Researcher: What surface does this antibody Fv cover on its target, the bacterial nucleoid-associated protein DSM19430T_32540?

The target sequence is: MRGMNDMLRQAQQMQRKMTELQDQLGTRTVEATSGGGMVAVVCNGKQDILSIKIDPAAVDPSDVDMLQDLVLTAINEAIRQSKAMVEKEMGAITGGMKIPGLF

The starting design is: VH: EVQLVESGAEVKKPGSSVKVSCKASGDTFSNHIFSWVRQAPGQGLEWMGGILPIYDKINYAQKFQGRVTITADESTSTAYMELSSLRSEDTAVYYCARDPDIFSTSRNVRKAMYVWGQGTTVTVSS VL: QSALTQPASVSGSLGQSVTISCTGSSSDVGRLYLVSWYQQHPGKAPNLMIYDTNRASGVSNRFSGSKSGNTASLTISGLQAEDEADYYCSSRLKIVKYVFGGGTKLTVL

Modeller: It covers a glycine-rich loop, Gly35 to Gly37, the adjoining Met38, and a helical face bearing Met66 and Leu70. Around these lie acidic residues, including Asp55, Asp60, Asp63 and Asp69. Numbering is sequential along each chain; antibody residues are marked heavy-chain or light-chain, and the rest are the target's. Every structure and binding outcome here is computed rather than measured.

Researcher: What happens with heavy-chain Tyr55 to Val, Ile102 to Trp and Thr105 to Gln?

Modeller: Predicted binding is greatly reduced, so the starting design stays. Originally, heavy-chain Tyr55 rests on Met66 and hydrogen-bonds to Asp69, heavy-chain Ile102 meets Gly35 and Leu70, and heavy-chain Thr105 touches Glu77. Valine cannot supply that hydrogen bond and tryptophan may crowd its site, but the mutant has no reliable pose to confirm either explanation.

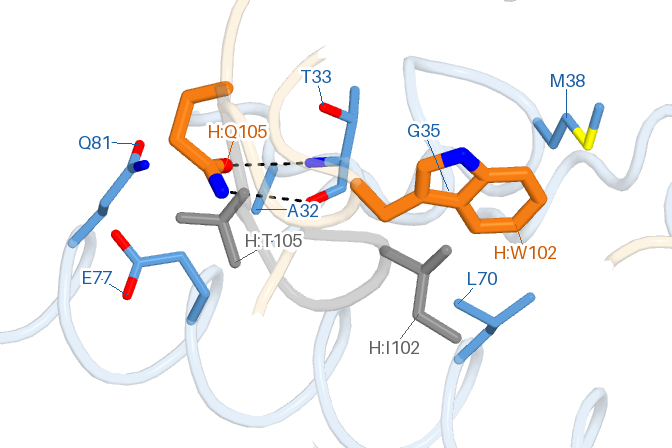
Heavy-chain Ile102 to Trp and Thr105 to Gln near Gly35, Leu70 and Glu77, with old side chains gray, new ones orange and target residues blue. Each close-up shows one of several predicted models, with close polar atoms joined by dashes; only those that persist from model to model count as bonds in the text.

Researcher: And light-chain Arg92 to Leu?

Modeller: This is expected to be a much stronger binder and becomes the best design so far. Both side chains lie against Met38, but leucine probably suits that nonpolar neighbor because it brings no charge to bury. Backbone hydrogen bonds also appear from heavy-chain Lys111 to Gly36 and from light-chain Ile95 to Ala57, while heavy-chain Arg107 loses its salt bridge to Glu31.

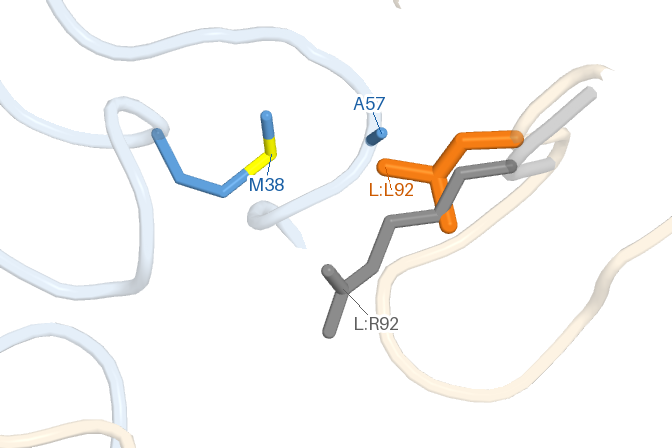
Light-chain Arg92 to Leu beside Met38 and Ala57.

Researcher: What about heavy-chain Ser104 to Ala with light-chain Leu92 to Arg and Ile95 to Thr?

Modeller: The combination is computed to be strongly unfavorable. Its placement is uncertain, but it undoes the helpful leucine and puts a smaller, polar residue where light-chain Ile95 lay against Met38 and Met66. Heavy-chain Ser104 only grazed the target, so I suspect the light-chain changes.

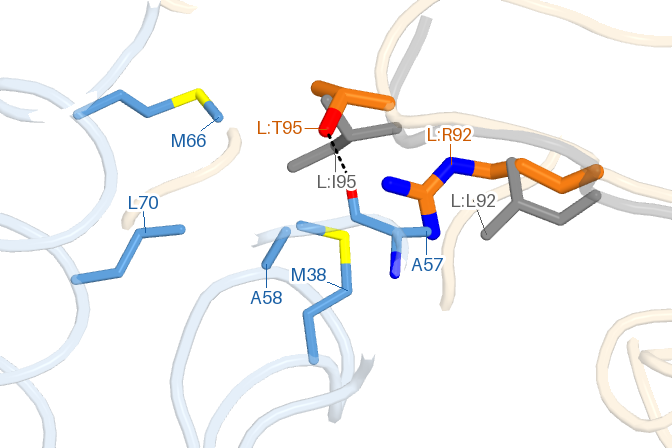
Light-chain Ile95 to Thr and Leu92 to Arg near Met38, Ala57 and Met66.

Researcher: How do heavy-chain Tyr55 to Asp and Ile102 to Val fare with light-chain Tyr33 to His?

Modeller: Predicted binding falls sharply, and no dependable pose emerges. Aspartate would put negative charge where heavy-chain Tyr55 bonded to Asp69, inviting repulsion. Valine might reach Leu70 less well, and histidine might disturb the contact of light-chain Tyr33 with Asp55. Their separate shares are unknown.

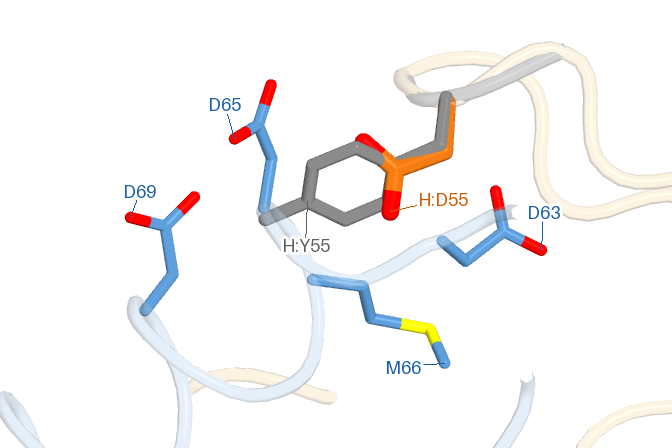
Heavy-chain Tyr55 to Asp, laid onto the earlier design's pose, near Asp63, Met66 and Asp69.

Researcher: Take heavy-chain Tyr55 to Glu and Lys57 to Ala, plus light-chain Leu34 to Ile.

Modeller: That mutant is expected to be a far weaker binder. The glutamate still touches Met66 but sits close to the like charges of Asp63 and Asp69. Alanine removes the salt bridges from heavy-chain Lys57 to Asp60 and Asp63. Both changes plausibly spoil the match to this acidic patch, whereas light-chain position 34 makes only faint contact either way.

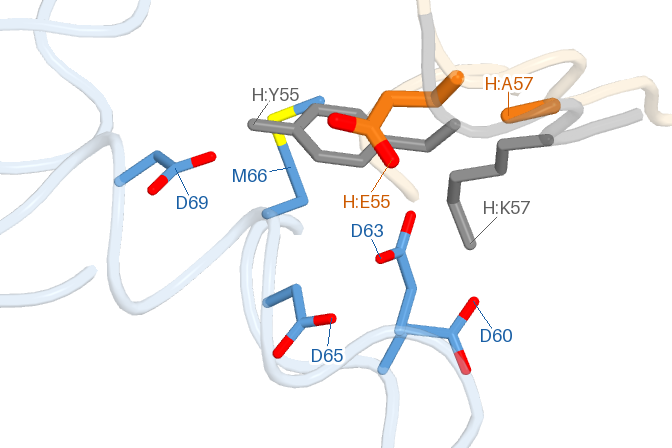
Heavy-chain Tyr55 to Glu and Lys57 to Ala near Asp60, Asp63, Met66 and Asp69.

Researcher: What does heavy-chain Arg107 to Ser do?

Modeller: Predicted binding is essentially unchanged, and the substitution is not kept. In the best design so far, this arginine already lacks a lasting target contact, and serine makes none either.

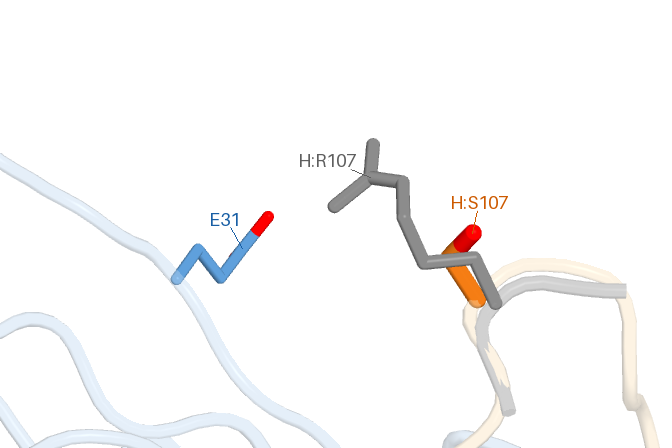
Heavy-chain Arg107 to Ser, shown with Glu31.

Researcher: And heavy-chain Pro53 to Ser with light-chain Leu92 to Val and Lys94 to Gly?

Modeller: Predicted binding is improved, and all three carry forward. Valine keeps a nonpolar contact with Met38, glycine only skims Met38 and Ala57, and heavy-chain position 53 stays off the target. Light-chain Ile95 gains contact with Ala58 while heavy-chain Lys111 loses Met38. These small shifts do not clearly explain the gain.

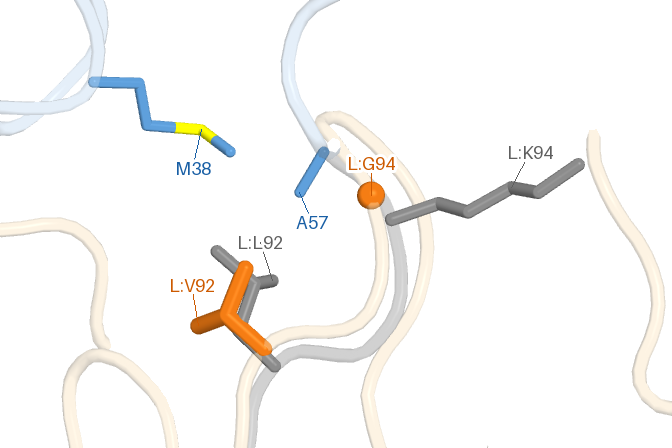
Light-chain Leu92 to Val and Lys94 to Gly beside Met38 and Ala57.

Researcher: What about heavy-chain Lys111 to Leu with light-chain Arg31 to Tyr and Tyr33 to Ser?

Modeller: Together they are computed to be favorable, giving a new best design so far. Leucine keeps the backbone hydrogen bond to Gly36 and adds packing against Gly35 and Met38. Light-chain Tyr31 replaces a salt bridge to Asp55 with a hydrogen bond and lies against Asp55 and Pro56. Light-chain Ser33 gives up the old ring's packing but hydrogen-bonds to Asp55, and light-chain Leu34 settles onto Met38. Better nonpolar coverage may contribute, though no substitution can be credited alone.

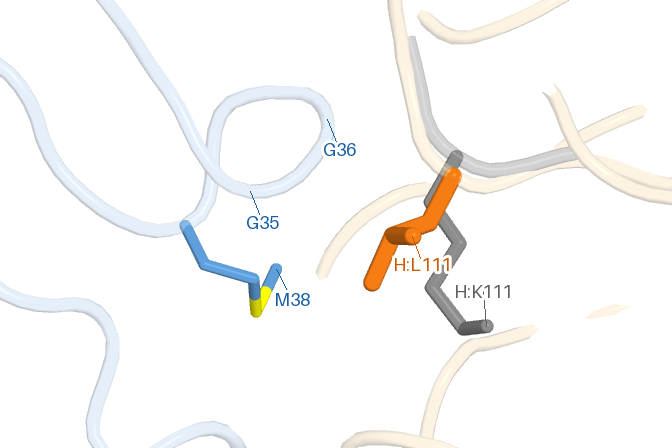
Heavy-chain Lys111 to Leu beside Gly35, Gly36 and Met38.

Researcher: How about heavy-chain Thr105 to Tyr with light-chain Leu93 to Ile and Gly94 to Val?

Modeller: A weaker binder is expected. Tyrosine touches Glu77 as threonine did, and both light-chain positions still just brush Ala57. Light-chain Ile95 even gains a backbone hydrogen bond to Ala57, so the contacts leave the decline unexplained.

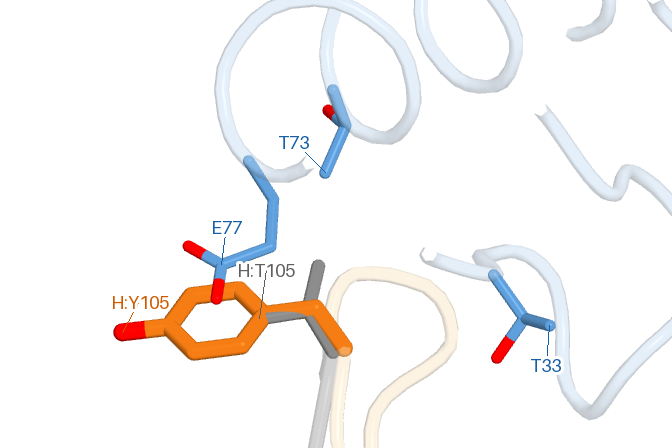
Heavy-chain Thr105 to Tyr near Thr33, Thr73 and Glu77.

Researcher: Consider heavy-chain Val109 to Asp with light-chain Ser33 to Gly and Leu93 to Ala.

Modeller: Predicted binding stays about level, so none is adopted. Glycine drops the serine's hydrogen bond to Asp55, heavy-chain Arg110 gains contact with Gly37, and the other changed positions remain marginal. That hydrogen bond may be dispensable, or its loss may be offset.

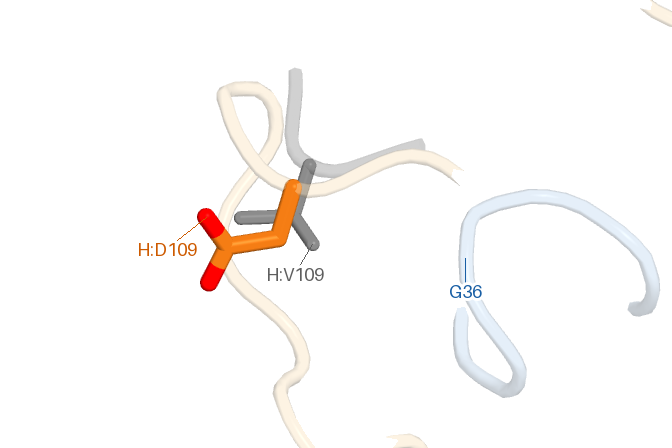
Heavy-chain Val109 to Asp beside Gly36.

Researcher: And light-chain Leu93 to Met?

Modeller: It is computed to be roughly neutral, and leucine stays. Either side chain makes only glancing contact with Ala57, which probably leaves little for this swap to alter.

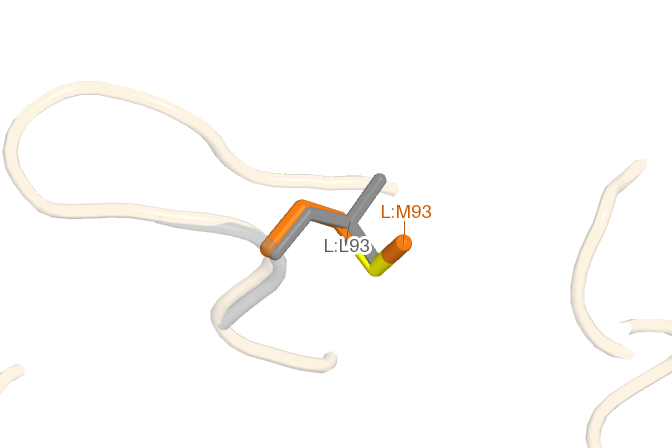
Light-chain Leu93 to Met, with no target residue close enough to draw.

Researcher: What follows from heavy-chain Phe103 to Asn and Ser104 to Lys, with light-chain Ser33 to Arg?

Modeller: Predicted binding is reduced. Heavy-chain Phe103 lay against Leu70, which the smaller, polar asparagine scarcely reaches, and the lysine remains peripheral. The arginine forms a salt bridge with Asp55, but light-chain Tyr31 loses contact with Pro56. Lost nonpolar packing may outweigh the new charge pair.

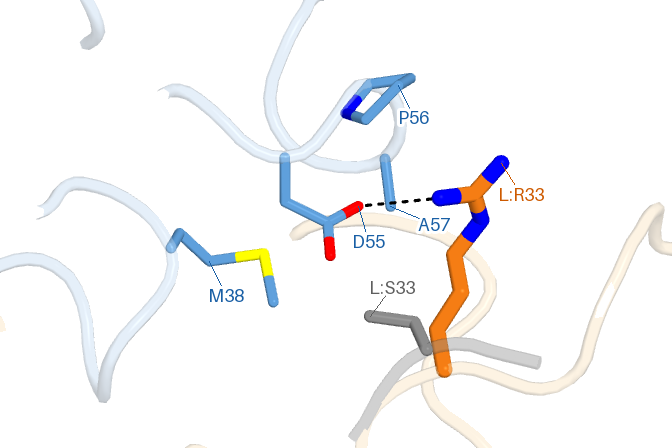
Light-chain Ser33 to Arg near Met38, Asp55, Pro56 and Ala57.

Researcher: What about heavy-chain Tyr55 to Ala, Thr105 to His and Leu111 to Ser?

Modeller: This set is computed to be highly unfavorable, and the mutant cannot be placed with confidence. Alanine removes the side chain that met Met66 and Asp69, while serine offers little to cover Gly35, Gly36 and Met38. Either loss could matter, and the effect of histidine near Glu77 is unclear.

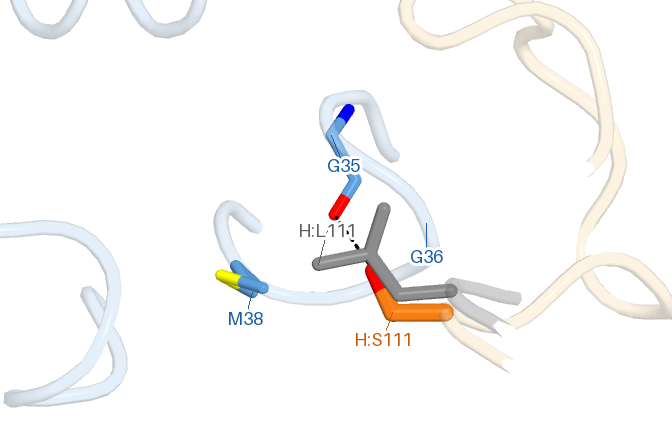
Heavy-chain Leu111 to Ser beside Gly35, Gly36 and Met38.

Researcher: What does light-chain Gly94 to Lys do alone?

Modeller: Predicted binding hardly moves, so glycine remains. Where glycine only grazed Ala57, lysine reaches Asp60 and forms a salt bridge. The cost of taking those charges out of water may cancel their attraction. This also suggests that glycine was not the main source of the earlier gain.

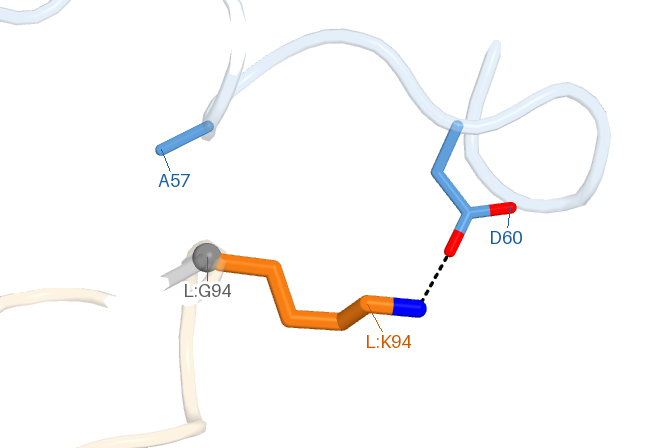
Light-chain Gly94 to Lys near Ala57 and Asp60.

Researcher: And heavy-chain Val109 to Asp by itself?

Modeller: The mutant is expected to bind about equally well and is not kept. Both residues just skim Gly36 and Gly37. Heavy-chain Arg110 again gains contact with Gly37, without evident benefit.

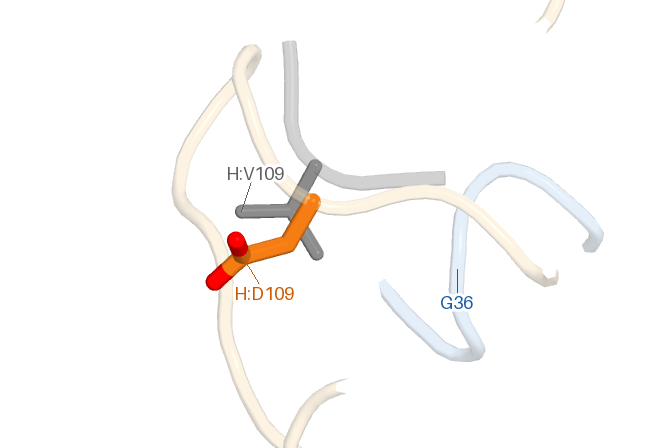
The single substitution heavy-chain Val109 to Asp beside Gly36.

Researcher: How do heavy-chain Arg110 to Thr and Leu111 to Phe fare with light-chain Ile95 to Tyr?

Modeller: A much weaker binder is expected, with no trustworthy pose. Heavy-chain Leu111 fitted against the glycine loop, and light-chain Ile95 sat among Met38, Ala58 and Met66. Aromatic rings may be too bulky there. Heavy-chain Arg110 had only slight contact, though its replacement cannot be excluded as a cause.

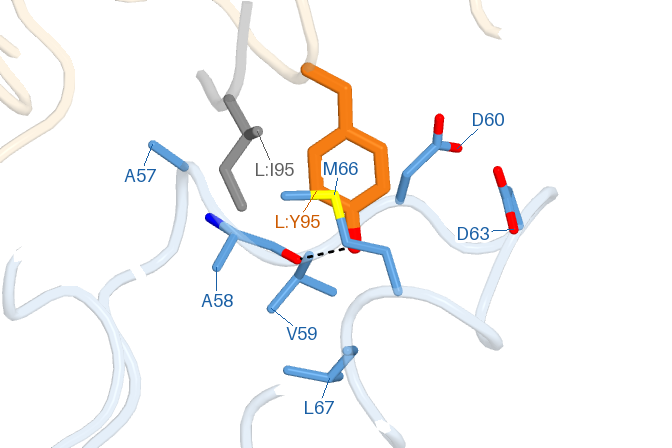
Light-chain Ile95 to Tyr near Ala57, Ala58, Asp60 and Met66.

Researcher: What about heavy-chain Ile102 to Leu with light-chain Tyr31 to Asn and Leu34 to Asn?

Modeller: Predicted binding is about the same, so the best design so far stands. Leucine preserves the backbone bond to Gly35 and the Leu70 contact, and also reaches Met66. Light-chain Asn31 loses the tyrosine's hold on Asp55 and Pro56, while light-chain Asn34 still touches Met38. Gains and losses may balance.

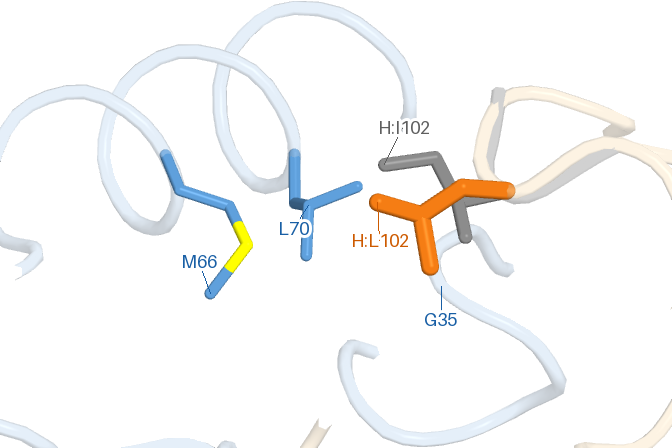
Heavy-chain Ile102 to Leu near Gly35, Met66 and Leu70.

Researcher: Which design is best overall?

Modeller: It combines heavy-chain Pro53 to Ser and Lys111 to Leu with light-chain Arg31 to Tyr, Tyr33 to Ser, Arg92 to Val and Lys94 to Gly. It is expected to be a far stronger binder than the start, and its interface is predicted with confidence.

Its sequence is: VH: EVQLVESGAEVKKPGSSVKVSCKASGDTFSNHIFSWVRQAPGQGLEWMGGILSIYDKINYAQKFQGRVTITADESTSTAYMELSSLRSEDTAVYYCARDPDIFSTSRNVRLAMYVWGQGTTVTVSS VL: QSALTQPASVSGSLGQSVTISCTGSSSDVGYLSLVSWYQQHPGKAPNLMIYDTNRASGVSNRFSGSKSGNTASLTISGLQAEDEADYYCSSVLGIVKYVFGGGTKLTVL

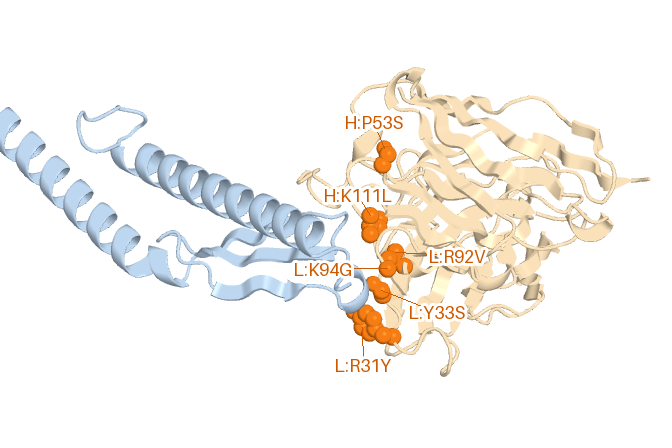
The whole final complex, with the target pale blue, the binder pale orange and side chains that differ from the start as orange spheres.

Researcher: So what does this target want from a binder?

Modeller: The predictions favor medium-sized nonpolar side chains around Met38 and the glycine loop. The clearest case is light-chain position 92, where leucine is much preferred to arginine and valine also serves. Light-chain Ile95 and heavy-chain Leu111 extend that cover. Leu70 is met by heavy-chain Phe103 and by isoleucine or leucine at heavy-chain position 102, while backbone hydrogen bonds hold Gly35 and Gly36.

At the acidic rim, they favor hydrogen-bond donors and positive charge: heavy-chain Tyr55 for Asp69, heavy-chain Lys57 for Asp60 and Asp63, and the more replaceable light-chain Tyr31 and Ser33 for Asp55. An added salt bridge alone need not help. Judging from combined substitutions, the predictions argue against small or acidic residues at heavy-chain position 55, and against small polar or bulky aromatic ones at heavy-chain position 111 and light-chain position 95.